# Fitting a nanobody to a bacterial ferredoxin

The starting design is a nanobody whose three binding loops, the CDRs, rest against a bacterial ferredoxin, with some help from its framework.

Target: MARIIQNYEECIGCGTCAALCPKFWEMVEGEAKARPIGGKKDEETGEYELEVEESEIGCNQEAADACPVQIIQIR

Starting nanobody: QVQLQESGGGLVQAGGSLRLSCAASRSIDGIYAMNWYRQPPGMQRELVATILSSGRIYYADSVKGRFTISRDRARNTVYLQMNSLKPEDTGVYYCNAILIDLERRIAYHYWGQGTQVTVSS

Co-folded model of the target and the binder:
């Protein structure tokens, strides 16, 4: 299992992750931010986390690499 | 503010080639991302290709190996070379620019008016 972690509070809403990787990333209506589809928000940290099979990381790597504020991690 | 003007669209037979141009009204060196999107008939707009200010390039899977994004900084222009065109490549192609204001933590999106590409069998 791979863990996709996003520091949601630091997202600036550029939309590049959702454009490159629409299978796993969506824009949140009304907040001008992106989040991982099906991710769970940690209420204490404000981060989103999604677990995927390592074989299904796919375009998440491109989304993480392209983020202008580098708030997407794959662990 | 960035104004974007696409050109180069047209009618082409399957297997043919077209080169799209997107002229920007300012230096593209300060633009975080220049993107090509397309909107096929009756469908939602989808990303085709991205070139980041760093020079890093991304393509949609459906166009890899057939399309090439490039830029000419002297002319403030981004290109999309489209080879081996297929009927499913038909749509309106849009240029998009993303500017980042890190101090205000805001991303700005600018769109061209689009250029029609039609690929006949």
């Amino acid at each position: 299992m791979a863990r996709i972690i996003q520091n949601y509070e630091e997202c600036i809403g550029c939309g590049t992750c959702a454009a490159l990787c629409p299978k796993f990333w969506e824009m949140v209506e009304g907040e001008a931010k992106a989040r991982p589809i099906g991710g769970k928000k940690d209420e204490e940290t404000g981060e989103y986390e999604l677990e995927v099979e390592e074989s299904e990381i796919g375009c998440n790597q491109e989304a993480a690499d392209a983020c202008p504020v580098q708030i997407i991690q794959i662990r | 503010q960035v104004q974007l003007q696409e050109s180069g669209g047209g009618l082409v037979q399957a297997g043919g080639s077209l080169r799209l141009s997107c002229a920007a009204s300012r230096s593209i060196d300060g633009i975080y991302a220049m993107n090509w999107y397309r909107q096929p008939p009756g469908m939602q707009r989808e990303l085709v290709a991205t070139i980041l200010s760093s020079g890093r390039i991304y393509y949609a899977d459906s166009v890899k190996g057939r399309f090439t994004i490039s830029r000419d900084r002297a002319r403030n222009t981004v290109y999309l070379q489209m080879n081996s065109l297929k009927p499913e490549d038909t749509g309106v192609y849009y240029c998009n620019a993303i500017l980042i204001d890190l101090e205000r933590r805001i991303a700005y999106h600018y769109w061209g008016q689009g250029t029609q590409v039609t690929v006949s069998s």

Numbering runs sequentially along each chain, without an antibody scheme. All structures and binding outcomes here are computer predictions, not measurements.

The nanobody's CDR3 lies along target loops carrying Ile12, Cys14 and Pro68, and reaches helical Glu10. CDR2 and framework Leu47 cover the target's helical patch of Ala19, Leu20, Glu62, Asp65 and Ala66, while CDR1 meets Ala66 and Pro68. This design is the first running best.

## 1. I100M

CDR3's Ile100 rests against target Ile12 and Pro68. Will flexible methionine serve as well?

The mutant is predicted to bind worse. Met100 touches the same residues, so the contacts leave the drop unexplained; a floppier chain may cost more to hold still.

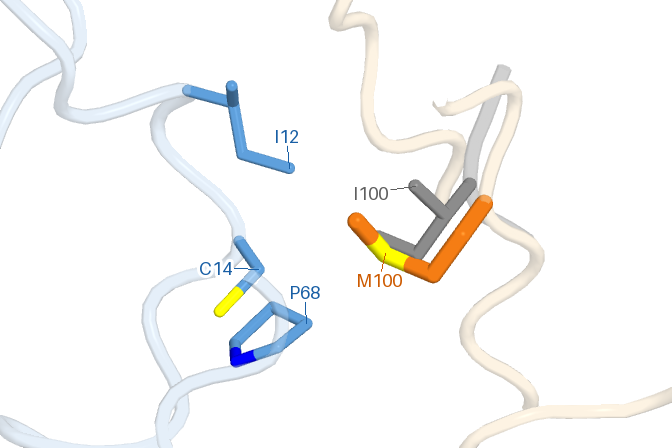
I100M beside target Ile12, Cys14 and Pro68, with the old side chain gray, the new one orange and target residues blue. In every panel, a dashed line is a polar contact in that particular model; the discussion ignores those that don't recur across predictions.

## 2. Y32V/L52E/I98K/A107W

Tyr32 in CDR1 hydrogen-bonds to the target's Ala66 backbone and leans on Pro68, and Leu52 in CDR2 meets Ala66. In CDR3, Ile98 grazes target Cys14 and Thr16, and Ala107 touches Cys14. What happens when all four change?

The mutant scores far below the running best and has no reliable pose. New charges and bulk on a largely nonpolar surface are plausible causes, but no single mutation can be blamed.

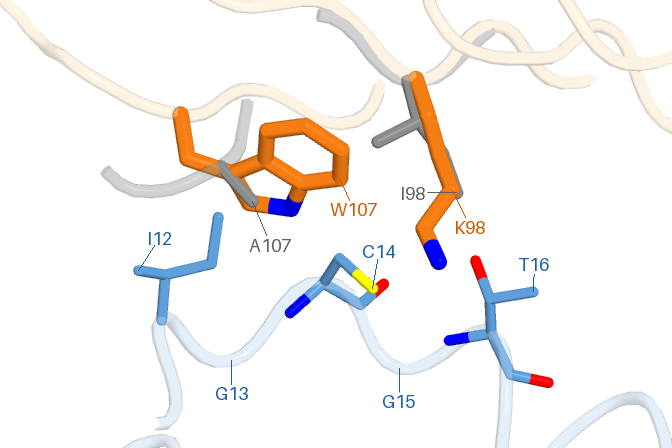
A107W and I98K laid onto the earlier pose, near target Ile12, Cys14 and Thr16.

## 3. Y58R

CDR2's Tyr58 covers target Leu20, Glu62 and Ala66. How does a positive charge fare here?

The mutation is predicted to be harmless, without gain, so the running best stays. Arg58 forms a salt bridge with Glu62 and hydrogen-bonds to Leu20's backbone. However, the binder's Arg56 switches from Asp65 to Glu62, and other contacts rearrange, so gains and losses probably cancel.

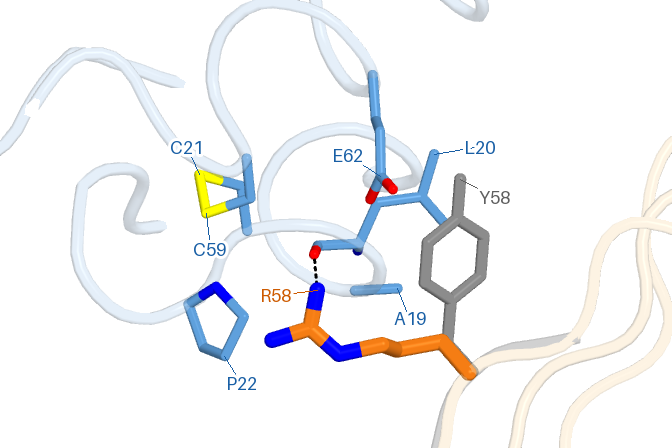
Y58R near target Leu20 and Glu62, with the old binder laid onto the new pose.

## 4. Y32P

Can proline replace Tyr32 against target Ala66 and Pro68?

It is predicted to impair binding severely, and no dependable pose emerges. Proline lacks tyrosine's reach and hydroxyl, and may distort CDR1.

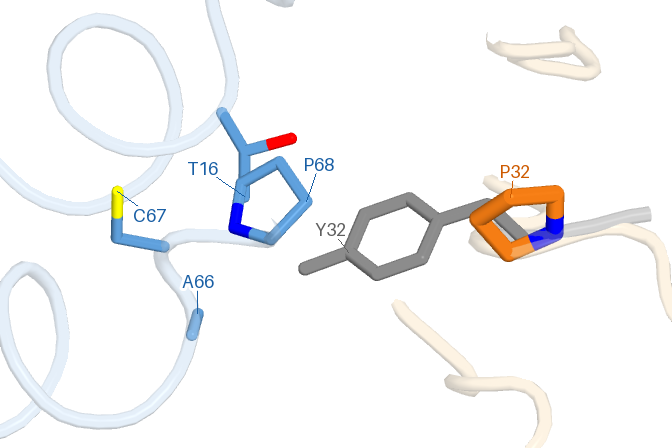
Y32P laid onto the earlier pose, near target Ala66 and Pro68.

## 5. Y32F/L52P/I100F/L102N

Tyr32, Leu52 and Ile100 together cover target Ala66, Pro68 and Ile12, while CDR3's Leu102 brushes Val69. What do these replacements do?

The calculation strongly disfavors them and cannot place the binder with confidence. The lost hydroxyl, the proline or the added bulk could each contribute.

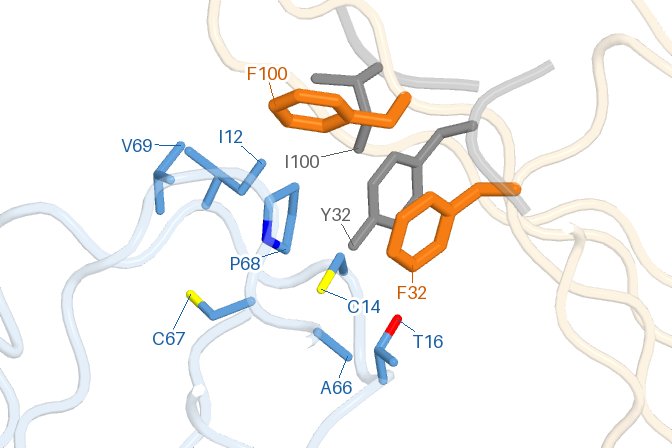
I100F and Y32F near target Ile12, Ala66 and Pro68.

## 6. Y58F/I98F/R105G/A107V

CDR3's Arg105 makes a salt bridge and a backbone hydrogen bond with target Glu10, and touches Ile12. Tyr58 covers the helical patch, and Ile98 and Ala107 adjoin target Cys14. How does this set compare?

The mutant is predicted to bind far worse, with its pose unresolved. Glycine removes the side chain that reaches Glu10, and larger residues may crowd Cys14, though these effects cannot be separated.

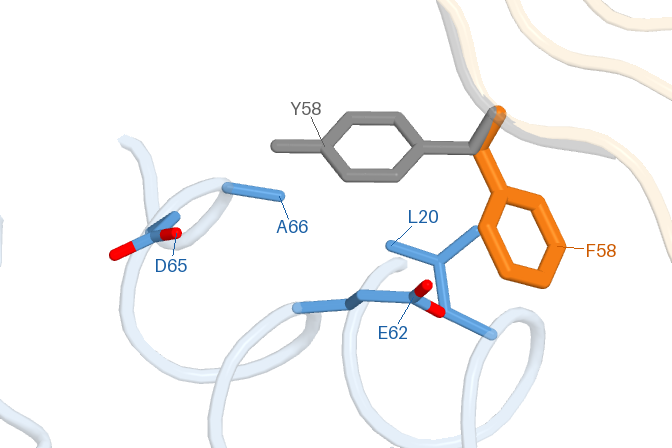
Y58F laid onto the earlier pose, near target Leu20, Glu62, Asp65 and Ala66.

## 7. I100V

Does Ile100's contact with target Ile12 and Pro68 depend on its extra carbon?

Valine scores about level with the running best and is not carried forward. It keeps both contacts, and the binder's His109 now also rests against target Cys14. A compact, branched side chain seems sufficient.

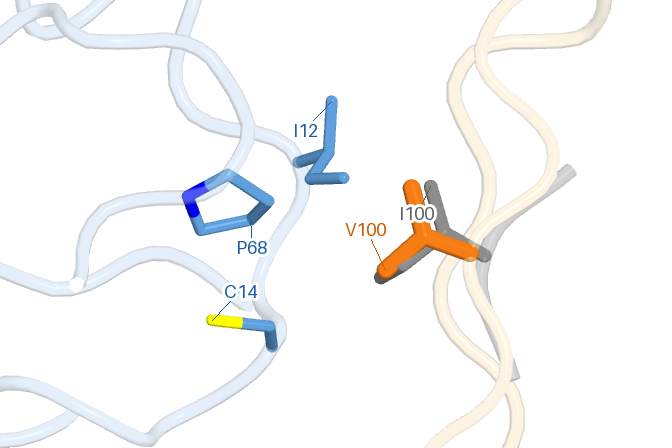
I100V beside target Ile12, Cys14 and Pro68.

## 8. R105I

Arg105 engages target Glu10 and Ile12. What follows from making it purely hydrophobic?

The calculation disfavors the mutation. Ile105 keeps only the Ile12 contact, suggesting that reaching Glu10 matters.

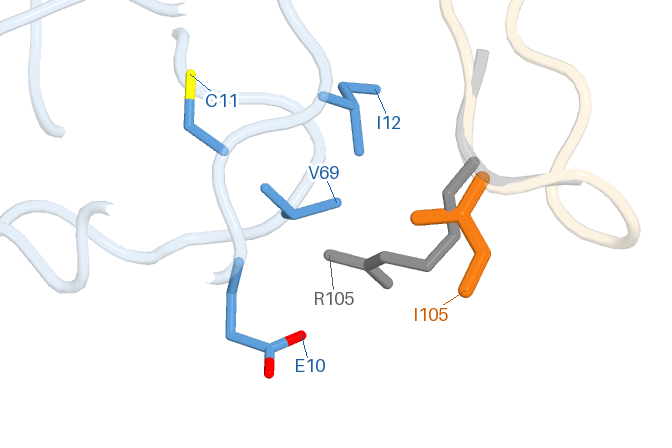
R105I near target Glu10, Ile12 and Val69.

## 9. Y32I

Tyr32 offers a hydrogen bond to target Ala66 and a ring to Pro68. How does isoleucine compare?

This mutant scores below the running best. Ile32 touches Pro68 and adds target Cys14, which apparently does not repay the loss of the ring and hydrogen bond.

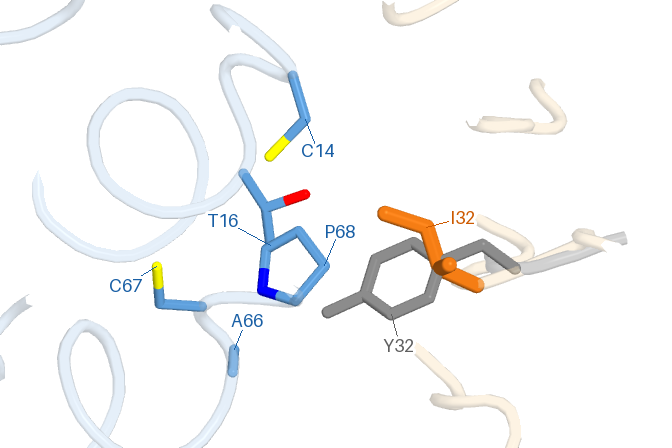
Y32I near target Cys14, Ala66 and Pro68.

## 10. L102Y

Leu102 only skims target Val69. What does a larger, aromatic side chain do?

L102Y is predicted to improve binding and joins the running best. Tyr102 lies against both Pro68 and Val69, probably covering nonpolar surface that leucine left exposed.

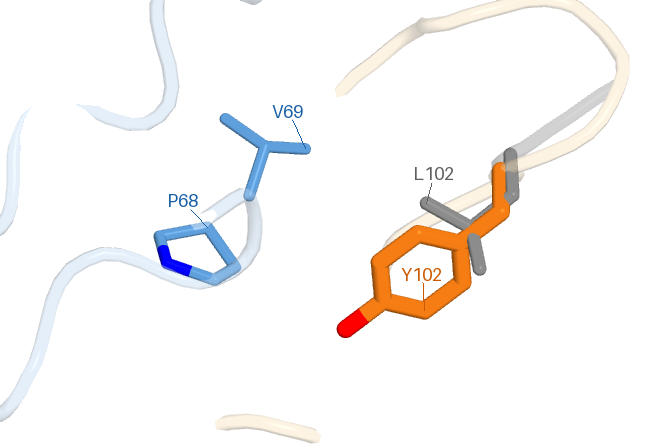
L102Y beside target Pro68 and Val69.

## 11. L52W

Leu52 sits against target Ala66. How does tryptophan fare there?

It is predicted to be very harmful, leaving no trustworthy pose. The likeliest explanation is too little room against the target helix.

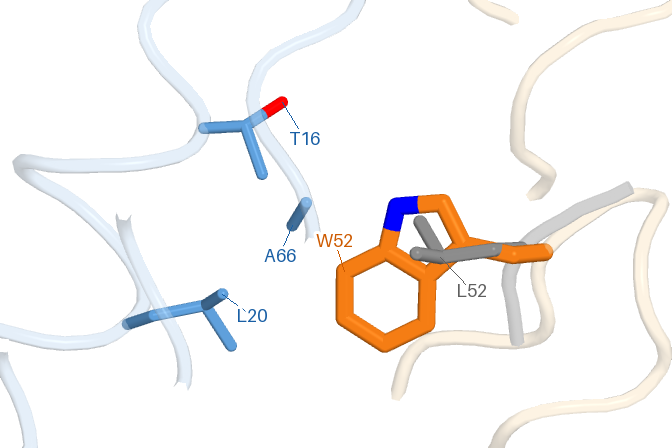
L52W near target Thr16, Leu20 and Ala66.

## 12. R105E

Arg105 pairs with target Glu10. What does reversing its charge do?

The mutant is predicted to bind worse. Glu105 sits close to Glu10, where like charges presumably repel, and the binder's Tyr102 loses touch with target Pro68.

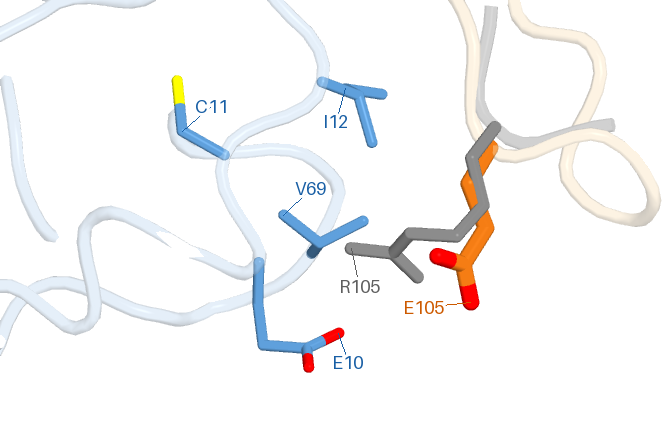
R105E near target Glu10, Ile12 and Val69.

## 13. I98L

Ile98 makes glancing contact with target Cys14 and Thr16. Does moving its branch point matter?

The calculation favors leucine, and this mutant becomes the running best. Leu98 settles against Cys14, although the binder's Tyr102 slips off target Pro68. With size and polarity unchanged, shape is the likely reason.

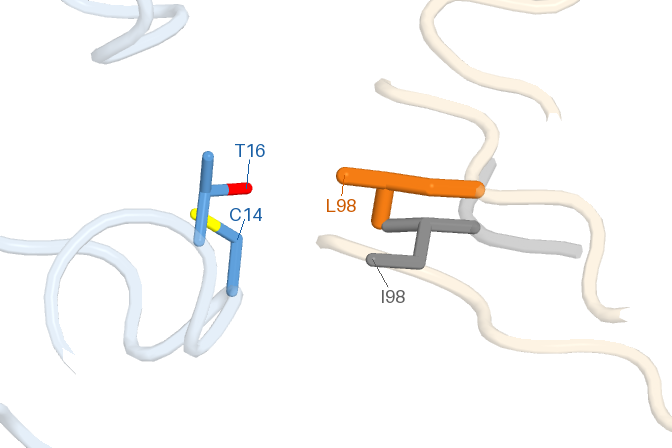
I98L beside target Cys14 and Thr16.

## 14. Y58F/L99V/R105W/I106R

Tyr58 covers target Leu20, Glu62 and Ala66, and Arg105 holds Glu10 and Ile12. CDR3's Leu99 and Ile106 have no lasting target contact. What is the combined effect?

The mutant scores above the running best, and all four mutations are carried forward. Trp105 gives up the salt bridge but keeps the hydrogen bond to Glu10's backbone while spreading over Glu10, Ile12 and Val69. Phe58 adds contact with Asp65, Arg106 grazes Ile12, and Val99 makes no steady contact.

Elsewhere, framework Lys64 pairs with target Glu62, Tyr102 hydrogen-bonds to the target's Pro68 backbone, and Ile100 leaves target Ile12. Broader coverage may explain the gain, but no mutation earns the credit alone.

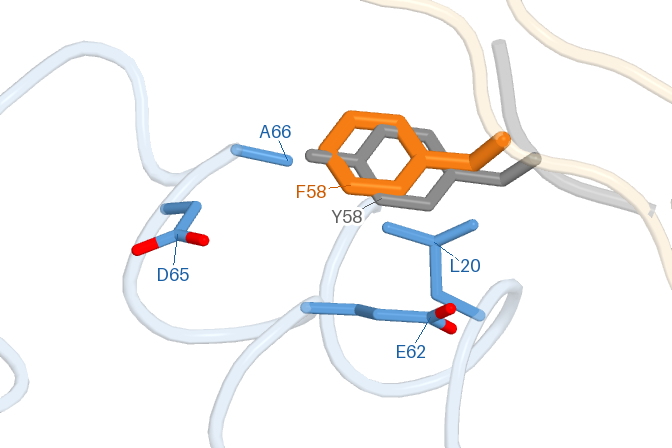
Y58F beside target Leu20, Glu62, Asp65 and Ala66.

## 15. R56N/Y102E/W105Y/R106I

CDR2's Arg56 forms a salt bridge with target Asp65, Tyr102 holds Pro68 and Val69, Trp105 spans Glu10, Ile12 and Val69, and Arg106 brushes Ile12. How do these substitutions fare?

They are predicted to impair binding greatly. Asn56 and Glu102 make no stable contact, Tyr105 keeps only Ile12, and Ile106 still skims it. The binder's Ile100 and Ala107 gain contact with Ile12, seemingly too little to replace several polar anchors.

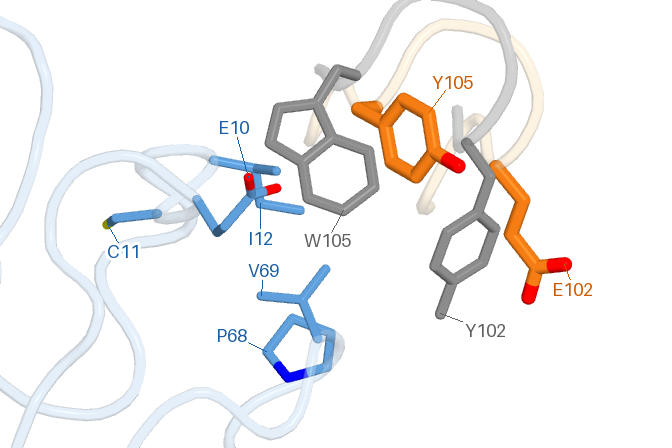
W105Y and Y102E near target Glu10, Ile12, Pro68 and Val69.

## 16. F58Y/Y102F/W105P/H109S

Phe58 covers the helical patch, while Tyr102, Trp105 and CDR3's His109 hydrogen-bond to the target backbone at Pro68, Glu10 and Cys14, respectively. What comes of replacing them?

The mutant scores far below the running best. The pose shifts and all three hydrogen bonds vanish, probably loosening CDR3. Tyr58 also lacks the contact with target Asp65, and the binder's Lys64 loses its salt bridge, so the blame cannot be apportioned.

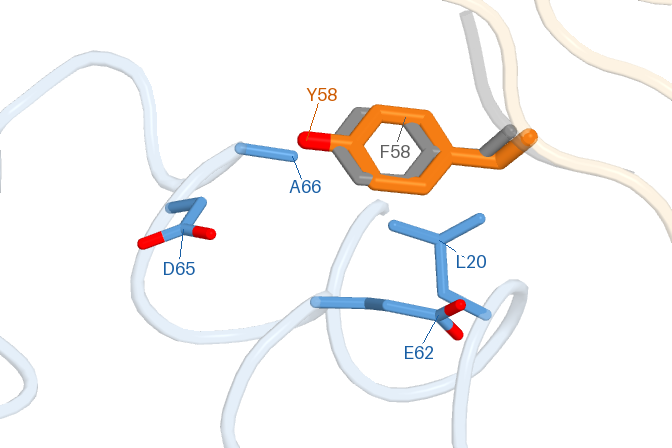
F58Y beside target Leu20, Glu62, Asp65 and Ala66.

## 17. T50G/F58H/L98T/A107P

CDR2's Thr50 grazes target Leu20 alongside Phe58, while Leu98 and Ala107 press against target Cys14. How does the interface respond to these mutations?

The calculation heavily disfavors the mutant and finds no convincing pose. Reduced hydrophobic cover and altered loop geometry may both play a part.

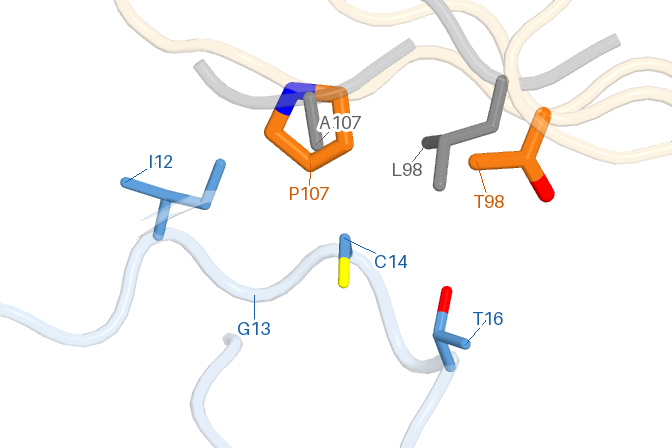
A107P and L98T near target Ile12, Cys14 and Thr16.

## 18. Y32H

Tyr32 still engages target Ala66 and Pro68. Can another hydrogen-bonding ring stand in?

Histidine is predicted to be harmful. It keeps both the Ala66 hydrogen bond and the Pro68 contact, so the contacts alone do not explain the loss. Tyrosine's larger ring may simply fit better.

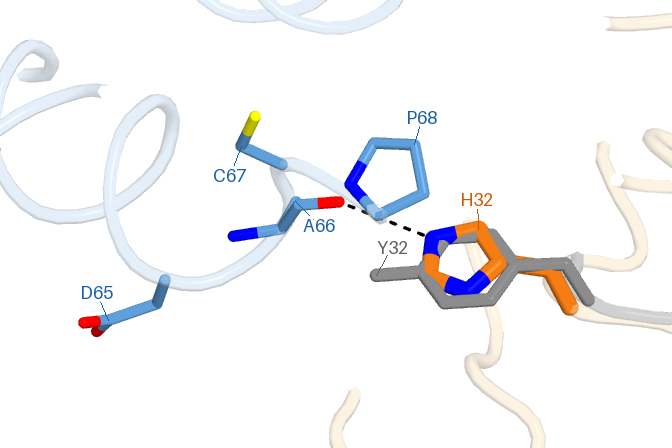
Y32H beside target Ala66 and Pro68.

## What this target wants

The best design overall is mutant 14, carrying Y58F/I98L/L99V/L102Y/R105W/I106R. It is predicted to bind far better than the start, and its interface is modelled with confidence.

Final nanobody: QVQLQESGGGLVQAGGSLRLSCAASRSIDGIYAMNWYRQPPGMQRELVATILSSGRIFYADSVKGRFTISRDRARNTVYLQMNSLKPEDTGVYYCNALVIDYERWRAYHYWGQGTQVTVSS

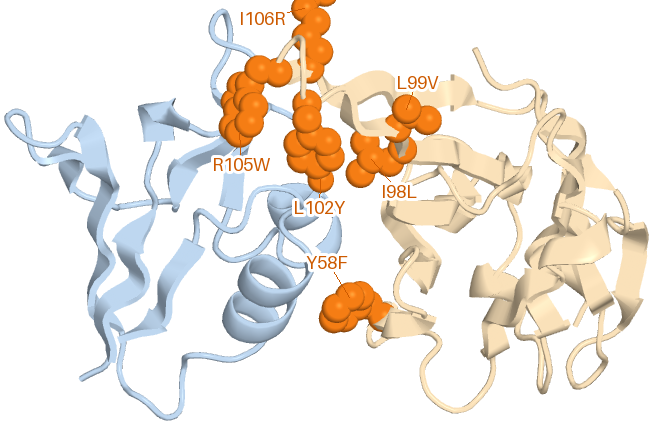
The final complex, with the target pale blue, the binder pale orange and side chains that differ from the start as orange spheres.

The predictions favor nonpolar cover anchored by hydrogen bonds to the target backbone. That means Tyr32 at target Ala66 and Pro68, Tyr102 at Pro68 and Val69, Trp105 at Glu10 and Ile12, and His109 at Cys14, though the last two are never tested alone.

Between these anchors, the calculation prefers modest aliphatic side chains: leucine at binder positions 52 and 98, and isoleucine or valine at 100. The final design also keeps Ala107 against target Cys14, covers the helical patch with Leu47 and Phe58, and pairs Arg56 and Lys64 with target Asp65 and Glu62.

The predictions argue against replacing Tyr32, putting tryptophan at 52 or methionine at 100, and giving 105 a side chain that misses or repels target Glu10.